User: The target is an NAD-dependent protein deacylase.

Target sequence: MNRKEELVKEVVELIKQGGIVAFTGAGISVESGIPPFRGAKGLWTKYNPEEYAYIETFIKNPEKVWMMLREMYQCFKEAKPNPAHLVLAELENRGYLEAVITQNIDNLHQKAGSKKVIELHGSGESLVCLNCGKKYRFTEEFLKMFPCPKCEKCGKALKPEIVFFGEPLPEEALNQAFELIKRCKALIIIGTSGVVYPAAYLPYEAKRSGAKIIEVNPEESAYTESITDYFFKERAGEFFEEFKRFLEG

Starting minibinder: MEKIVEILSKKYGLDKETLKLMIEGFVNYQIKHYGVSYKEALKNFVYYFHRNGIDKELVKDIEKLI

Reply: Every structure and every statement about binding here comes from a computed prediction of the interface, not from measurement.

User: The first round is G25Y+R51I on the binder. What happens?

Reply: Predicted binding is much weaker, and the pair is dropped. The binder's R51 hydrogen-bonds to the target's H121 and the backbone of V163, while G25, in the second helix, grazes the target's Y204 and A222. The variant cannot be placed reliably. A tyrosine may not fit where the glycine sits, or the arginine may be missed, but this round cannot separate the two.

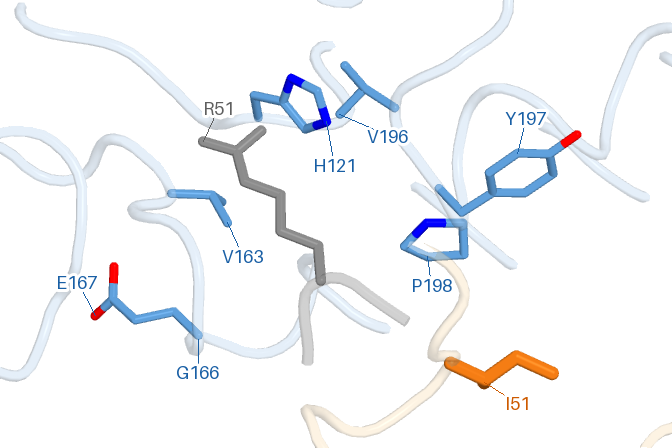
R51I with the variant laid onto the earlier pose, the old side chain in gray, the new in orange, and target residues including H121, V163 and Y197 in blue. These views use one predicted model apiece and draw its polar contacts as dashes; the discussion ignores those that don't recur across predictions.

User: What about Y48->F, in the third helix?

Reply: Predicted binding is about the same, so the parent stays. The tyrosine only brushes the target's E50 and Y197, and phenylalanine still brushes Y197. The hydroxyl seems to add little in this design.

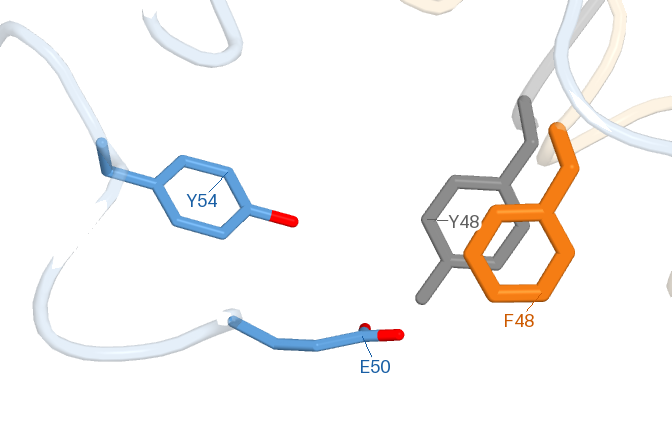
Y48->F beside the target's E50 and Y54.

User: And M22->Y, in the second helix?

Reply: This edit is computed to be highly favorable and becomes the parent. Methionine lies against the target's Y197, Y201 and Y204; tyrosine keeps them all and also reaches A200. A broad, rigid ring probably fills this aromatic patch better than a flexible chain. Nearby, the binder's L14 gains the target's Y197, E17 gains R208 and T18 gains E205, though the binder's D15 and Y29 give up some packing.

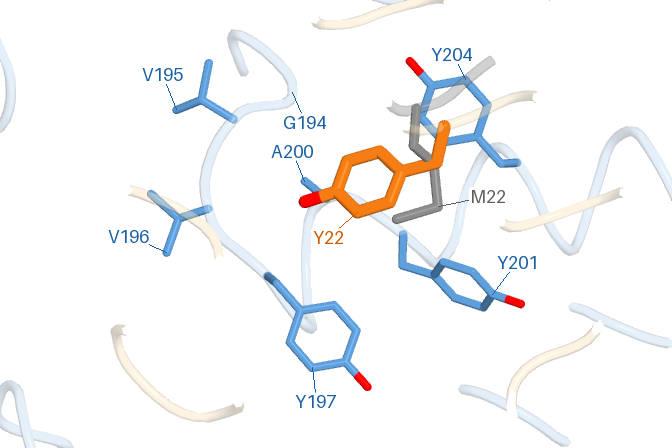
M22->Y among the target's Y197, A200, Y201 and Y204.

User: How does its neighbor L21->M fare?

Reply: There is no real change in predicted binding, and leucine stays. It rests against the target's Y204, R208 and I227, whereas methionine holds only Y204. The other contacts may be secondary.

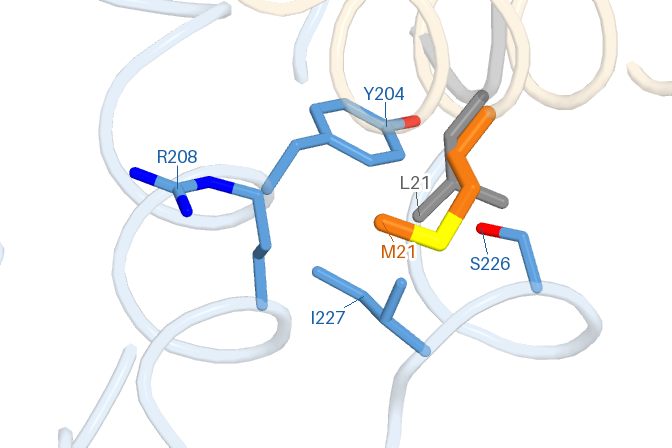
L21->M near the target's Y204, R208 and I227.

User: What does Y12->R do in the first helix?

Reply: It weakens predicted binding and is not kept. Both side chains merely skim the target's Y197, so direct contacts don't explain the result. The effect may be indirect, since the binder's E17 loses its packing with the target's R208, and T18 with E205.

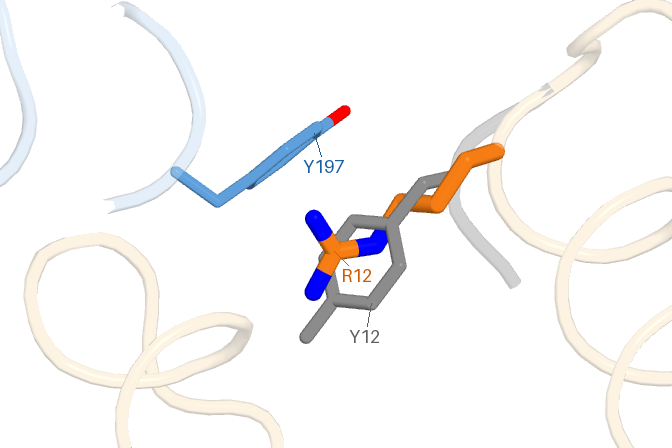
Y12->R next to the target's Y197.

User: What about R51->V, in the loop after the third helix?

Reply: Predicted binding holds level, and the parent is unchanged. By now the binder's R51 lies against the target's F165 and V196, close to the like charge of R38. Valine removes that charge, keeps F165 and makes a backbone hydrogen bond with the target's G166. Arginine is evidently dispensable here, which casts suspicion on G25->Y in the first round, although the parent and the replacement differ.

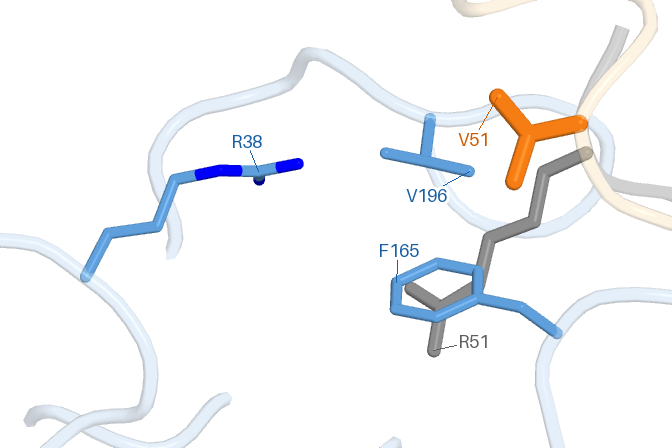
R51->V with the target's R38, F165 and V196.

User: And F49->V, in the third helix?

Reply: The edit is computed to be unfavorable, so phenylalanine stays. Its ring sits against the target's Y197, which valine hardly reaches. The shorter side chain probably leaves that tyrosine less well covered.

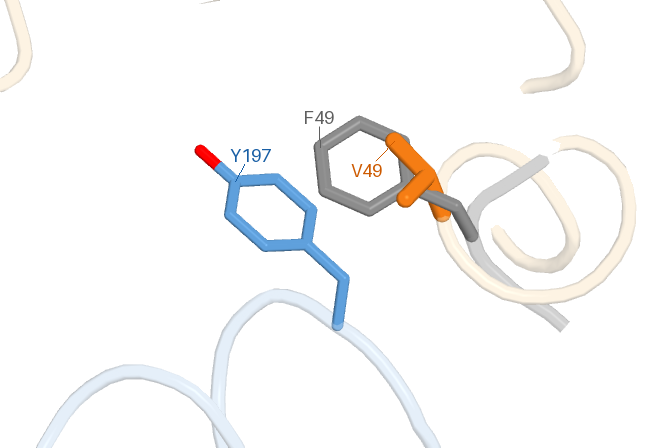
F49->V beside the target's Y197.

User: How about Y29->F, in the second helix?

Reply: Predicted binding is essentially unchanged, and the edit is not adopted. The tyrosine hydrogen-bonds to the backbone of the target's E220 and leans on S221 and A222. Phenylalanine gives up the bond but touches all of those residues, suggesting that the ring can do the job without its hydroxyl.

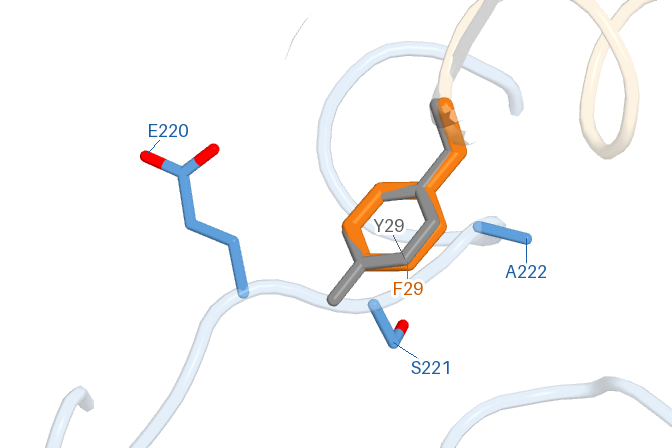
Y29->F against the target's E220, S221 and A222.

User: What comes of E17->T, earlier in that helix?

Reply: Predicted binding is weaker, and the parent stands. Glutamate lies along the target's R208, while threonine makes no lasting contact with the target. The binder's D15 also loses its salt bridge to R208. A long, acidic side chain likely suits this positively charged spot better than a short, neutral one.

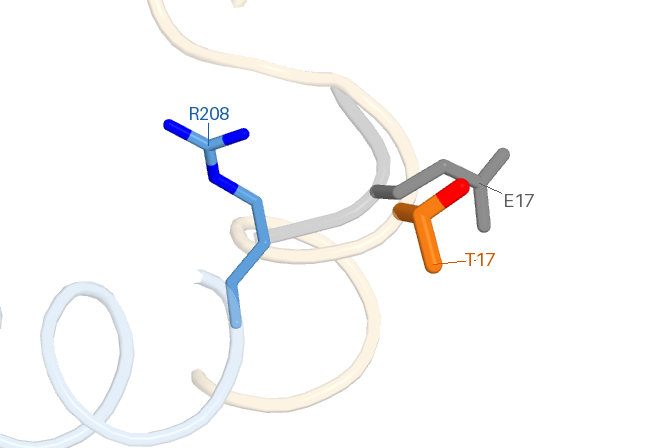
E17->T near the target's R208.

User: And L14->V, in the loop between the first two helices?

Reply: That is computed to be strongly unfavorable and is discarded. Leucine spans the target's Y197 and Y201, but valine, a carbon shorter, reaches only Y201. As at binder position 49, pulling back from Y197 appears costly.

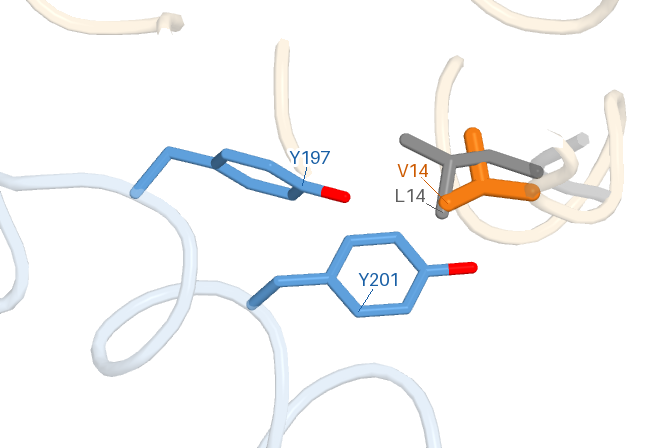
L14->V with the target's Y197 and Y201.

User: What happens with N52->Y, in the loop after the third helix?

Reply: Predicted binding is stronger, and this design is the new parent. Asparagine offers a hydrogen bond to the backbone of the target's E167. Tyrosine instead settles among the target's H121, V163, F164, F165, E167, L169, V196 and P198. Burying a ring in this largely hydrophobic pocket probably outweighs the lost bond. The binder's Y48 also gains the target's V196, and R51 forms a salt bridge with E50.

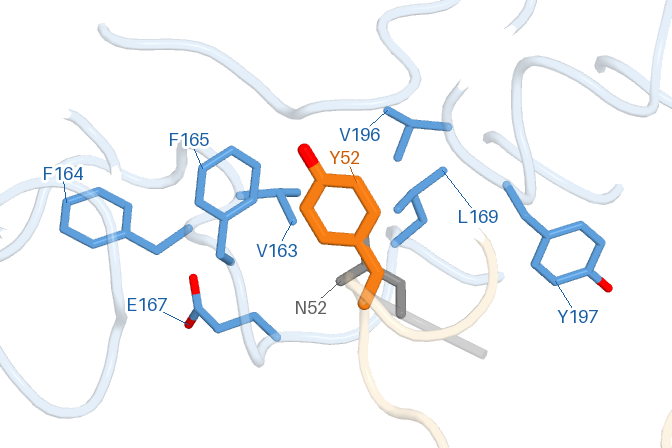
N52->Y amid the target's V163, F164, F165, L169 and V196.

User: How does F49->Y compare?

Reply: It gives weaker predicted binding and is left behind. Either ring lies against the target's Y197, so the contacts offer no explanation. Perhaps the added hydroxyl is poorly accommodated.

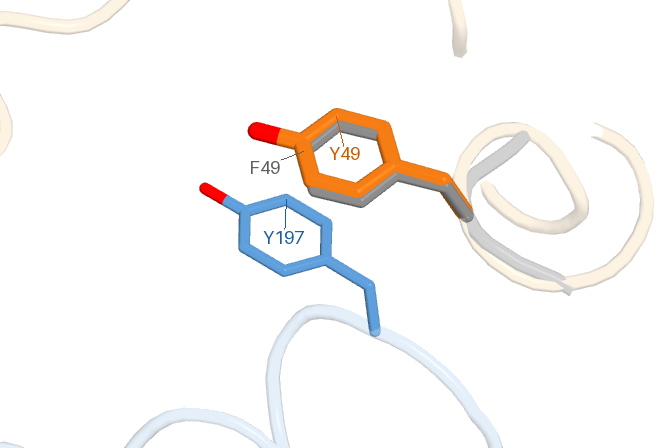
F49->Y alongside the target's Y197.

User: What about R51L+G53N, on either side of the binder's Y52?

Reply: Together they are computed to be favorable, and both enter the parent. Leucine gives up the arginine's salt bridge to the target's E50, keeps F165, V196 and the backbone bond to G166, and adds Y54. The binder's G53 only skims the target's G166, E167 and P168, whereas asparagine rests on Y197. The binder's Y47 also gains a hydrogen bond to the target's Y54. Better packing at either position could be responsible, and neither edit is tested alone.

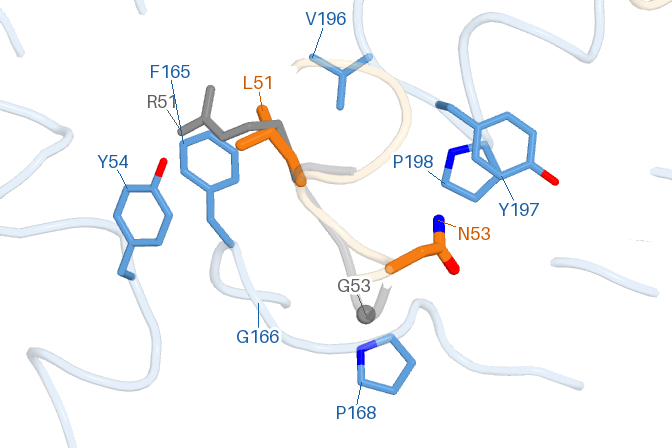
R51L+G53N with the target's Y54, F165, G166, V196 and Y197.

User: And L14->F?

Reply: Predicted binding is weaker, so leucine remains. Phenylalanine touches the same target residues, Y197 and Y201, but the binder's E17 and L21 lose their packing with the target's R208. The larger ring may nudge its neighbors out of place. Taken with the valine result, this suggests a site that is particular about size and shape.

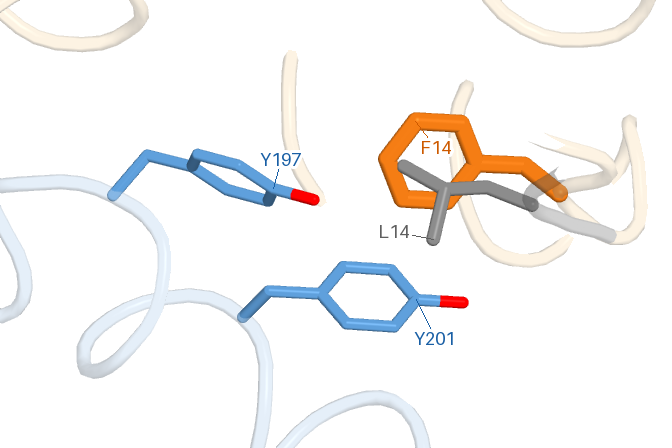
L14->F beside the target's Y197 and Y201.

User: What does L21->M do on the current parent?

Reply: Once more it makes no appreciable difference to predicted binding, and it is not kept. Methionine again retains the target's Y204 and lets go of R208 and I227.

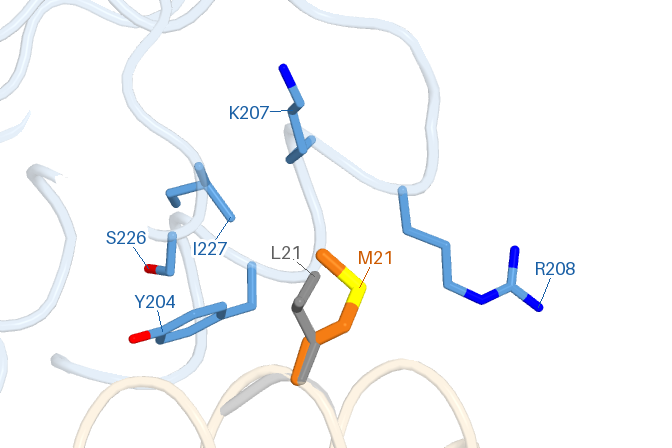
L21->M with the target's Y204, R208 and I227.

User: How about D15->W, in the loop before the second helix?

Reply: The swap is computed to be unfavorable, and aspartate stays. Tryptophan can lie against the target's R208 but cannot replace the aspartate's salt bridge to it. The binder's T18 and L21 lose touch with R208 as well. Charge pairing seems to serve this arginine better than bulk.

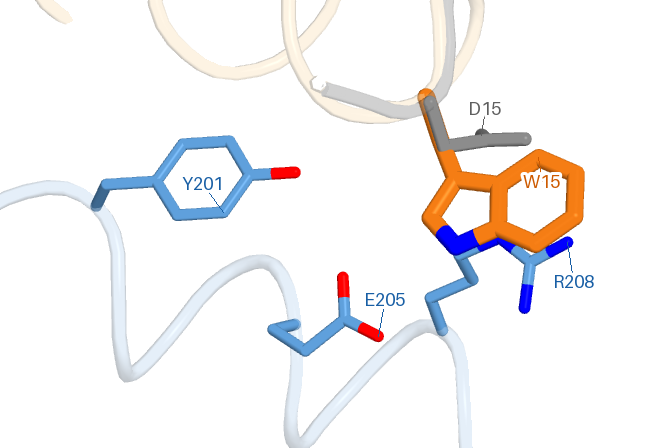
D15->W near the target's Y201, E205 and R208.

User: And Y52->E?

Reply: Predicted binding is far weaker, and the edit is rejected. Tyrosine fills the pocket lined by the target's V163, F164, F165 and L169, while glutamate finds no stable contact with the target. The binder's L51 also loses its backbone bond to the target's G166. Burying a charge among hydrophobic side chains is probably too costly, and new contacts from the binder's Y29 and H33 to the target's E220 do not compensate.

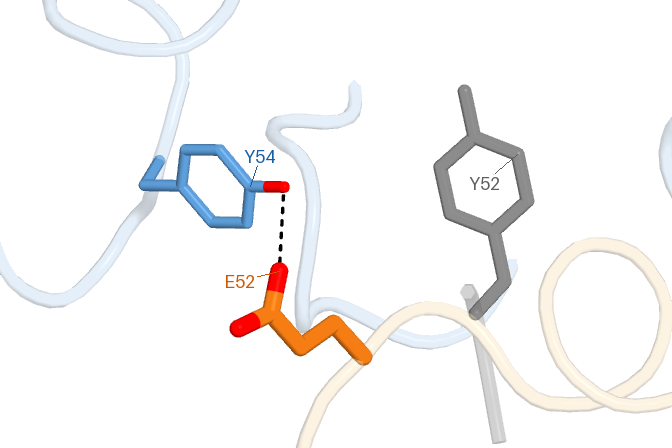
Y52->E with the old binder laid onto the new pose and the target's Y54 drawn.

User: Which design is best overall?

Reply: The one carrying M22Y+R51L+N52Y+G53N. Its predicted binding is much stronger than the starting design's, and its interface is modelled with confidence.

Final minibinder: MEKIVEILSKKYGLDKETLKLYIEGFVNYQIKHYGVSYKEALKNFVYYFHLYNIDKELVKDIEKLI

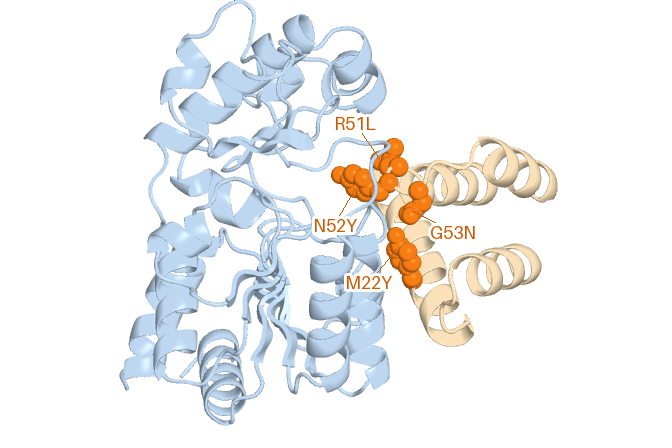
The final complex, with the target in pale blue, the binder in pale orange and the side chains that differ from the start as orange spheres.

User: What does this target want from a binder?

Reply: The predictions favor filling two hydrophobic regions. One is the aromatic patch of the target's Y197, Y201 and Y204, best served here by tyrosine at binder position 22, leucine at 14 and phenylalanine at 49. The other is the pocket around the target's V163, F164, F165, L169 and V196, which takes tyrosine at binder position 52. Leucine at 51 and asparagine at 53 flank it and are favored as a pair. Beside the patch, the predictions favor the binder's acidic D15 and E17 facing the target's R208.

Binder positions 21, 29 and 48 tolerate the conservative swaps tried, and 51 does not need a charge. The predictions argue against a smaller or larger side chain at 14, valine or tyrosine at 49, arginine at 12 and, tentatively, bulk at 25. They also disfavor removing the acids near the target's R208, and they strongly disfavor replacing the binder's Y52 with an acid at the hydrophobic pocket.